# Editing a nanobody against a bacterial DNA repair methyltransferase

The target is a bacterial methylated-DNA--[protein]-cysteine S-methyltransferase, which repairs DNA by moving a stray methyl group onto its own cysteine.

Target sequence: MNTQIHFGFFKSSLGLVAVAASARGVCSITLGDSAAALARDLGQRFREARLTRDDAKLRRELDAVAAFIDDPARGLDLPLDLVGTDFQRRVWRALREIPAGETLSYAEVARRIDAPKSFRAVAQACGANRIALAIPCHRVVRGDGGISGYRWGVDRKRVLLEREARS

The binding site spans the loop around target Gly101 and Thr103, neighboring helices, and the C-terminal stretch around Glu162 and Arg166. The binder is a 121-residue nanobody, numbered sequentially rather than by an antibody scheme, with binding loops CDR1, CDR2 and CDR3.

Starting nanobody: QVQLVESGGGSVQAGGSLRLSCAASGYNFSRGFVAWFRQAPGKGDERVAVIIPRIRSTNYADSVKGRFTISQDNAKNTVYLQMNSLKPEDTALYYCASPDPRSGGRGKPNWGQGTQVTVSS

In silico complex, binder last:
């Protein structure tokens, strides 16, 4: 049975945002500069799914993500369809507990999931995140105080963190 | 409970300097941000400076840029606002804010009570 995924776009202060959802919930949030590139990335990520653009079907999800980008203090509590290893899901759950305006190091996340020696694997799980914002991997940084990489660009990570400090 | 205590306010002539302190208990500033706000008589709150220690980010309102400097001392869990070249327009109640750990991830700030700064002509 082919999984049906609907997706939509909106323009934000952080560029174009793509939101995709299955029947189980939001399965992808990505940021970029080109709708064609974002749609291609969805197609590559979900090769076995039927992808249909339908902004109207996703109106509530698109509005929620847009509101979060403008005011992160309001939070982003969308039903998520998480696909990943058991370890990845443990990491992503721990990330969701980091409040807006706070950060953790990769080592601190590793300690929170009771795997204190696994900080490199935590970093890999952060990089494997398919759902920007709702799984807030932008809130995880290096322990030495440097801003680390971000799948959707270091500049967007810095803006998100600075905006979360304004709330 | 998080408590924020501001100090260092007072009266100064225009062109003078003051250094404000924001000391925290119950919250480690290194995990979050610290912001300085001010409220002038009859006006709304203005965010004048923010520091995010872990990513070494500072940001200033245009009205104070070049004159104010935010800094931190992690050993004392204290954030400072150095205010130079003060103007009468800088007269306000100055207070700091940080994330409230009780907010459940919503990022609502916790506030201090403030310290008064008065700049005379």
């Amino acid at each position: 049975m082919n999984t049906q995924i609907h997706f939509g776009f909106f323009k934000s202060s952080l560029g174009l945002v793509a939101v995709a959802a299955s029947a189980r919930g939001v399965c992808s949030i990505t940021l970029g500069d080109s709708a064609a590139a974002l749609a291609r990335d969805l197609g590559q990520r979900f090769r076995e799914a039927r992808l249909t653009r339908d902004d109207a079907k996703l109106r509530r999800e698109l509005d929620a993500v847009a509101a979060f980008i403008d005011d992160p203090a309001r939070g982003l509590d969308l039903p998520l369809d998480l696909v990943g290893t058991d370890f990845q899901r443990r990491v992503w759950r721990a990330l969701r507990e980091i409040p807006a305006g706070e950060t953790l190091s990769y080592a601190e996340v590793a300690r929170r999931i009771d795997a204190p020696k696994s900080f490199r694997a935590v970093a890999q799980a952060c990089g494997a995140n398919r759902i920007a914002l709702a799984i807030p991997c932008h809130r995880v940084v290096r322990g030495d105080g440097g801003i680390s990489g971000y799948r959707w660009g270091v500049d967007r990570k810095r803006v998100l963190l600075e905006r979360e400090a304004r709330s | 409970q998080v408590q924020l205590v501001e100090s260092g306010g007072g009266s100064v002539q225009a062109g003078g300097s003051l250094r404000l302190s924001c000391a925290a208990s119950g919250y480690n500033f290194s995990r979050g941000f610290v912001a300085w706000f001010r409220q002038a008589p009859g006006k709304g709150d203005e965010r004048v400076a923010v520091i995010i220690p872990r990513i070494r980010s500072t940001n200033y309102a245009d009205s104070v840029k070049g004159r104010f400097t935010i800094s931190q001392d992690n050993a004392k869990n204290t954030v400072y606002l150095q205010m130079n070249s003060l103007k009468p327009e800088d007269t306000a109640l100055y207070y700091c804010a940080s994330p409230d750990p009780r907010s459940g991830g919503r990022g609502k700030p916790n506030w201090g009570q403030g310290t008064q700064v008065t700049v005379s002509s």

All structures and outcomes here are computed, not measured. Each step edits the current lead, the best nanobody so far, and is compared with it.

## Step 1

Problem: What happens with Ser57→Phe in CDR2 and Arg106→Glu in CDR3?

Solution: The variant is expected to be a weaker binder and is dropped. In the lead, Ser57 hydrogen-bonds to target Glu162, while Arg106 grazes target Ala73 and Arg74. Phenylalanine cannot make that bond and glutamate reverses a charge, but the variant has no reliable placement, and either edit could be responsible.

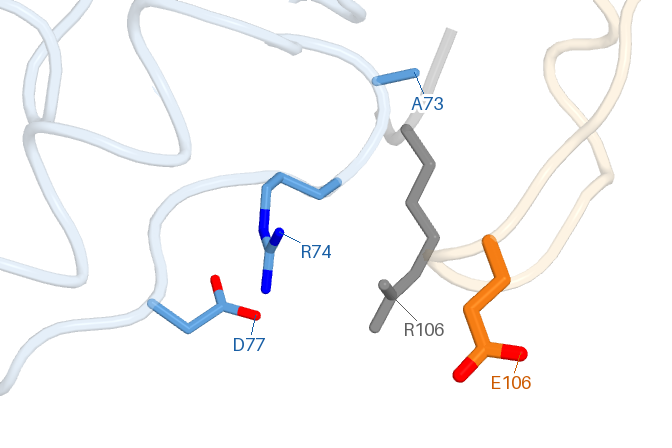
Arg106→Glu laid onto the earlier pose near target Ala73, Arg74 and Asp77, with the old side chain gray, the new one orange and target residues blue. These views use one predicted model apiece and draw its polar contacts as dashes; the description keeps to bonds found in a majority of the models.

## Step 2

Problem: How does Gly107→Ile in CDR3 fare?

Solution: Predicted binding is about the same, so the lead stays. Glycine has no steady contact, and isoleucine only brushes target Ala73 and Ser167, apparently too lightly to matter.

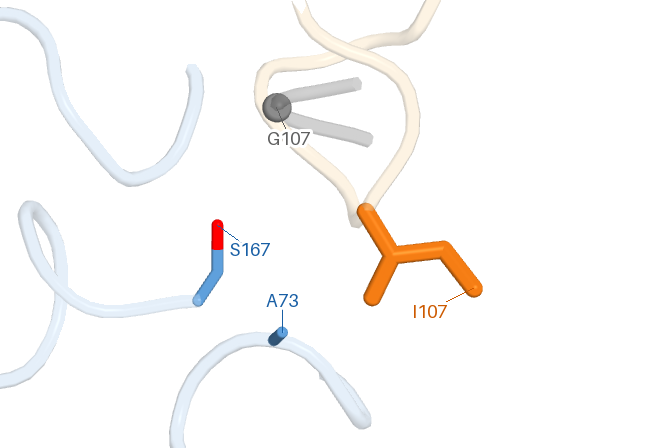
Gly107→Ile near target Ala73 and Ser167, with the old binder laid onto the new pose.

## Step 3

Problem: What follows from Tyr27→Ile in CDR1 plus Arg54→Trp in CDR2?

Solution: A weaker binder is expected, and neither edit is kept. Tyr27 lightly touches target Glu102. Arg54 forms a salt bridge with target Glu108, hydrogen-bonds to the target's Thr103 backbone and rests against its Val141. Tryptophan cannot supply the salt bridge, but with two edits and no trustworthy pose, the cause is uncertain.

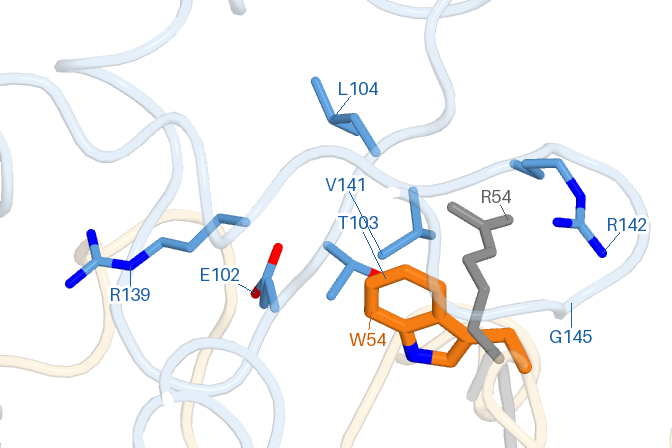
Arg54→Trp laid onto the earlier pose, near target residues including Thr103 and Val141.

## Step 4

Problem: What does Tyr27→Val do by itself?

Solution: This design is expected to be a weaker binder and is set aside. It cannot be placed reliably. Tyrosine's slight contact with target Glu102 hardly explains that, so the ring may also support CDR1's shape. The isoleucine in step 3 could have suffered similarly.

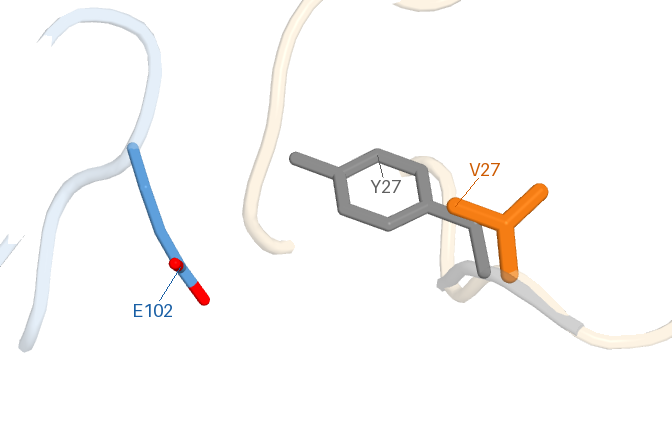
Tyr27→Val beside target Glu102.

## Step 5

Problem: How do Asn28→Asp in CDR1 and Gly104→Arg in CDR3 fare together?

Solution: The pair is expected to give a stronger binder, which becomes the current lead. Position 28 has no steady contact before or after. Arg104 forms a salt bridge with target Glu97, where glycine had no lasting contact. The opposite charges suit each other, but neither edit can be credited alone.

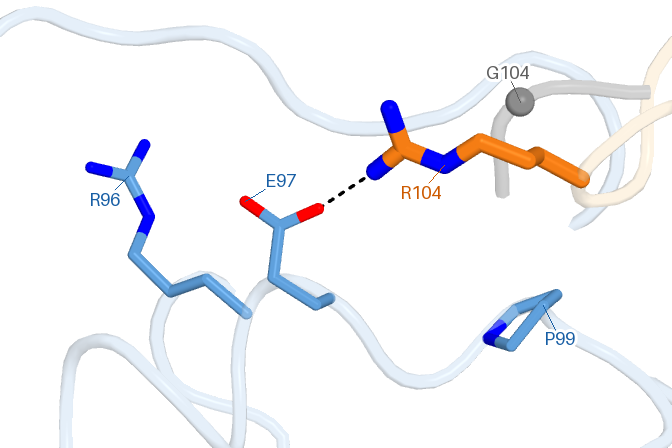
Gly104→Arg near target Arg96, Glu97 and Pro99.

## Step 6

Problem: What is the effect of Ser57→Tyr in CDR2?

Solution: The prediction is a weaker binder, so serine stays. Tyrosine still leans on target Glu162 but loses the hydrogen bond. The binder's Ile52 also loses contact with that glutamate, although its Phe33 gains a backbone hydrogen bond to target Gly101. A small hydroxyl side chain seems to fit better than a ring, consistent with step 1.

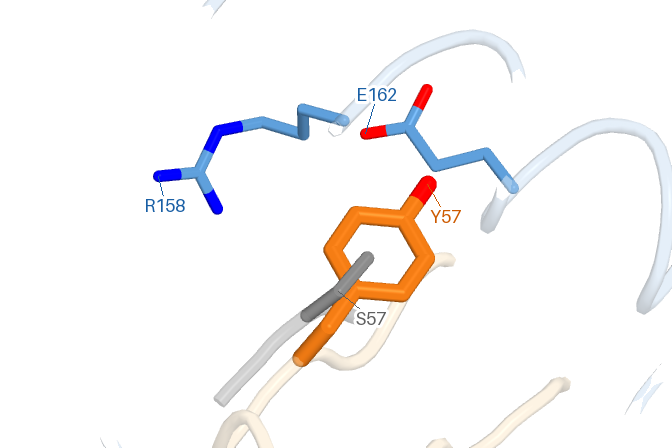
Ser57→Tyr near target Arg158 and Glu162.

## Step 7

Problem: What does Arg104→Ile in CDR3 change?

Solution: An equally strong binder is expected, roughly speaking, and arginine is retained. The salt bridge to target Glu97 disappears. Elsewhere, binder Phe33 gains the backbone bond to target Gly101, and framework Arg47 is no longer close to the like-charged target Arg166. Either these shifts compensate or the bridge contributes little, so it may not explain step 5.

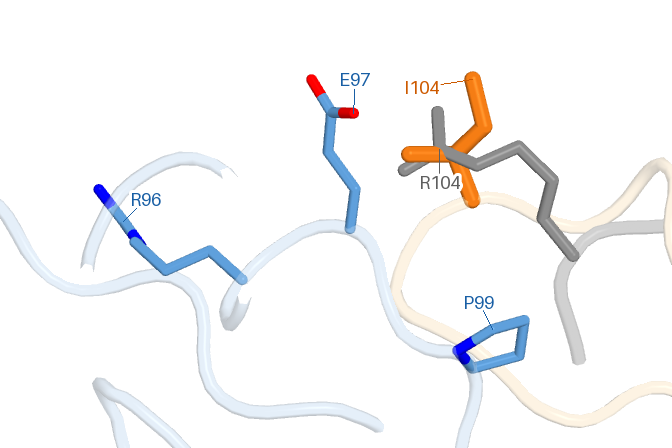
Arg104→Ile near target Arg96, Glu97 and Pro99.

## Step 8

Problem: How does Pro53→Ser in CDR2 turn out?

Solution: It is expected to make a stronger binder and is carried forward. Neither residue steadily touches the target. However, binder Arg54 gains a further hydrogen bond to target Thr103, and binder Phe33 gains the backbone bond to target Gly101. Removing proline's rigid ring may let nearby residues settle better.

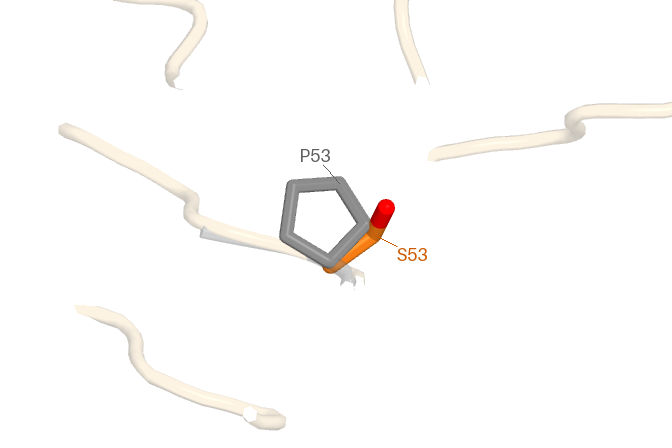
Pro53→Ser, with no target residue close enough to draw.

## Step 9

Problem: What comes of Ile55→Leu in CDR2?

Solution: A much weaker binder is expected, and the edit is rejected. Both isomers lie against target Ile147 and Leu161, but the hydrogen bond from position 55's backbone to target Arg158 is lost. Isoleucine branches closer to the backbone, which may hold the loop in the shape this bond needs.

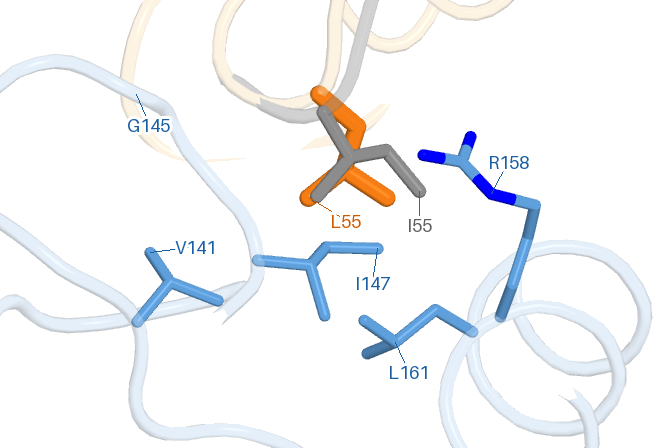
Ile55→Leu among target residues including Ile147, Arg158 and Leu161.

## Step 10

Problem: What about Phe29→Leu in CDR1?

Solution: Expected binding hardly changes, and the current lead stands. Neither side chain has a steady target contact, and one hydrophobic residue apparently substitutes for the other.

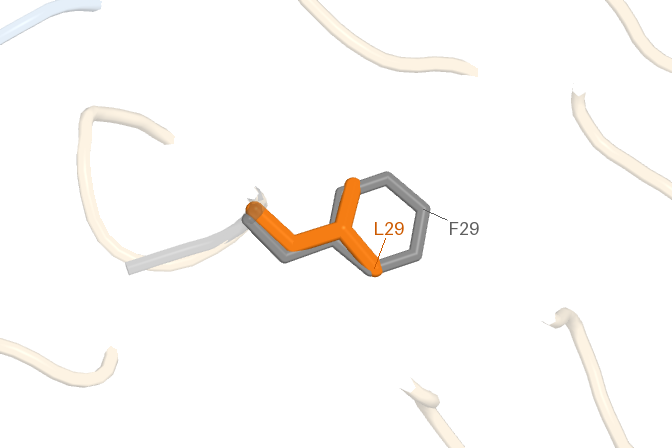
Phe29→Leu, with no target residue near enough to show.

## Step 11

Problem: How does the design respond to Arg31→Tyr in CDR1?

Solution: It is expected to be a far weaker binder, so arginine remains. Arg31 forms a salt bridge with target Glu102, and its backbone hydrogen-bonds to target Thr103. The tyrosine variant has no dependable pose. Losing the charge pair probably outweighs any relief of repulsion from nearby target Arg112.

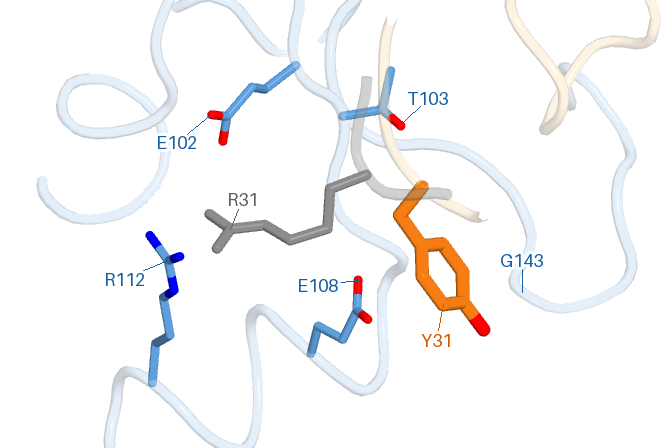
Arg31→Tyr laid onto the earlier pose, near target residues including Glu102, Thr103 and Arg112.

## Step 12

Problem: What results from Ile52→Asn in CDR2 with Arg106→Lys in CDR3?

Solution: The prediction is a much weaker binder, and both edits are discarded. Ile52 nestles against target Glu162 and Ala165, while Arg106 only skims target Ala73. Lysine keeps the charge, making the polar asparagine the likelier culprit, though the edits are not separated and the variant's placement is uncertain.

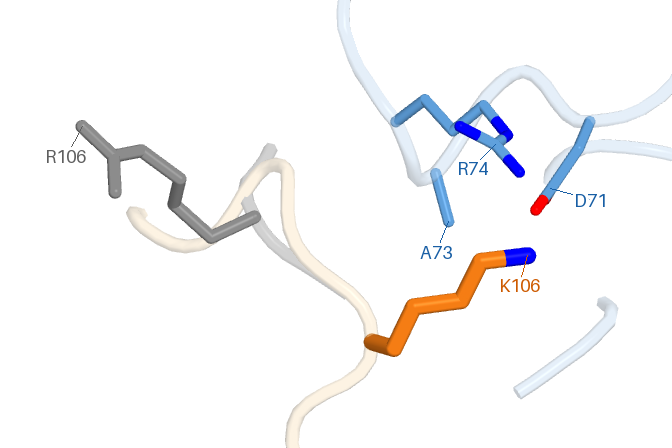
Arg106→Lys laid onto the earlier pose near target Asp71, Ala73 and Arg74.

## Step 13

Problem: What does Pro109→Lys in CDR3 do?

Solution: This variant is expected to be a far stronger binder and becomes the current lead. Proline has no steady contact, whereas lysine hydrogen-bonds to the backbone of target Ser167. New backbone-to-backbone bonds also join binder Gly105 to target Glu97, binder Arg106 to target Ala100, and binder Gly107 to target Ala73. Removing proline plausibly frees CDR3 to lie along the target.

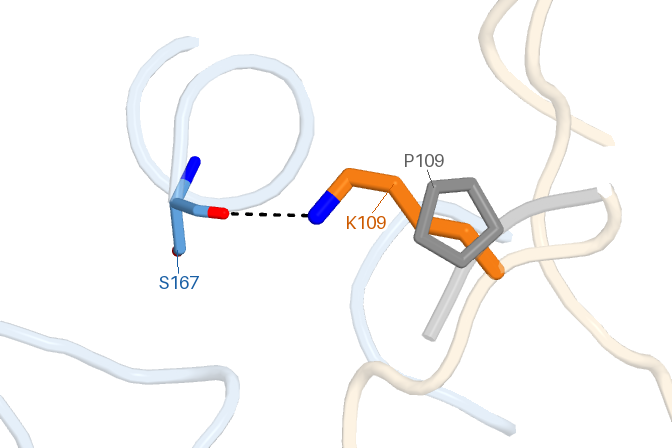
Pro109→Lys beside target Ser167.

## Step 14

Problem: What is the outcome of Phe33→Ile in CDR1?

Solution: A far weaker binder is expected, so phenylalanine stays. Isoleucine keeps the contacts with target Gly101 and Ala165 and adds target Leu161. Other contacts shift: binder Arg47 leaves target Arg166 for the backbone of target Glu162, and binder Ile52 trades target Ala165 for Leu161. The flat ring may seat the nanobody better, though the contacts do not explain so large a drop.

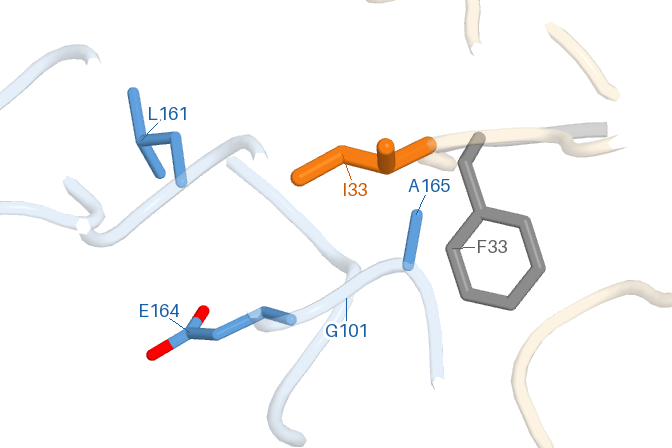
Phe33→Ile among target Gly101, Leu161, Glu164 and Ala165.

## Step 15

Problem: How do Gly105→Asp and Gly107→Ile in CDR3 fare?

Solution: Together they are expected to yield a much weaker binder and are not kept. Position 105 loses its backbone bonds to target Glu97 and Arg139. Ile107 presses against target Ala73, Ala100, Glu164 and Ser167 but loses the backbone bond to Ala73, and binder Arg106 loses its bond to target Ala100. Glycine's flexibility probably permits this loop shape. Ile107 was tolerated in step 2, but before these bonds formed, so either edit could be at fault.

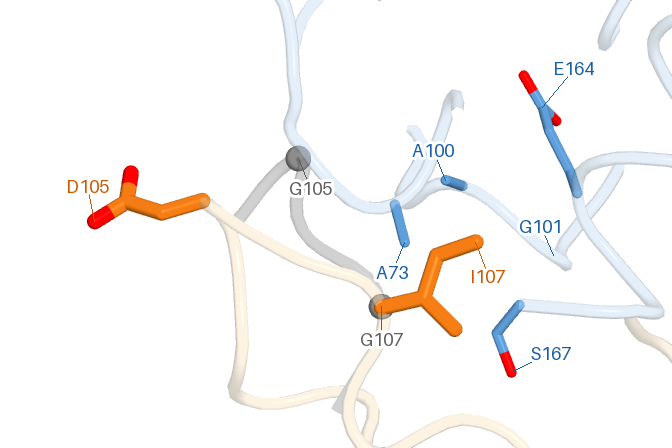
Gly105→Asp and Gly107→Ile near target residues including Ala73, Ala100 and Glu164, with the old binder laid onto the new pose.

## The final design

The best design comes from step 13 and carries Asn28→Asp, Pro53→Ser, Gly104→Arg and Pro109→Lys. Its interface is confidently modelled, and it is expected to be a far stronger binder than the start.

Final nanobody: QVQLVESGGGSVQAGGSLRLSCAASGYDFSRGFVAWFRQAPGKGDERVAVIISRIRSTNYADSVKGRFTISQDNAKNTVYLQMNSLKPEDTALYYCASPDPRSRGRGKKNWGQGTQVTVSS

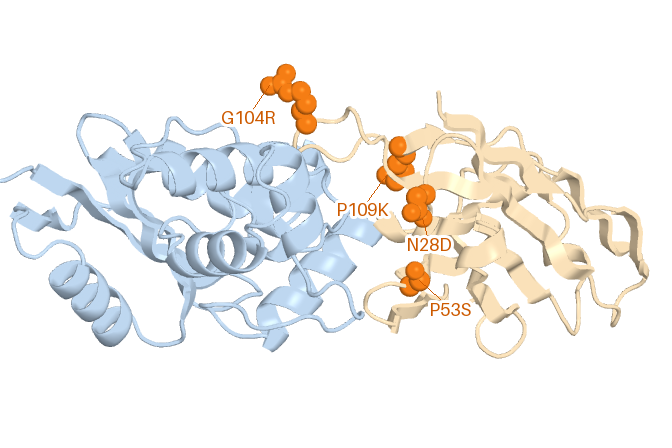
The final complex, with the target pale blue, the binder pale orange and side chains that differ from the start as orange spheres.

## What this target wants

The predictions favor binder arginines facing the target's acids: Arg31 at Glu102, Arg54 at Glu108 and Arg106 at Asp77, though only Arg31 is tested alone. Arg104, at target Glu97, appears replaceable.

They also favor specific shapes. The binder's Tyr27 meets target Glu102, its Phe33 covers target Gly101 and Ala165, and its small Ser57 bonds to target Glu162. Hydrophobic Ile52 sits on target Ala165, and Ile55 on target Ile147 and Leu161.

Finally, they favor loops free to form backbone hydrogen bonds, with Ser53 and Lys109 replacing prolines and with glycines kept at binder positions 105 and 107. They disfavor rings at 57, aliphatic replacements at 27 and 33, tyrosine at 31, and even leucine at 55.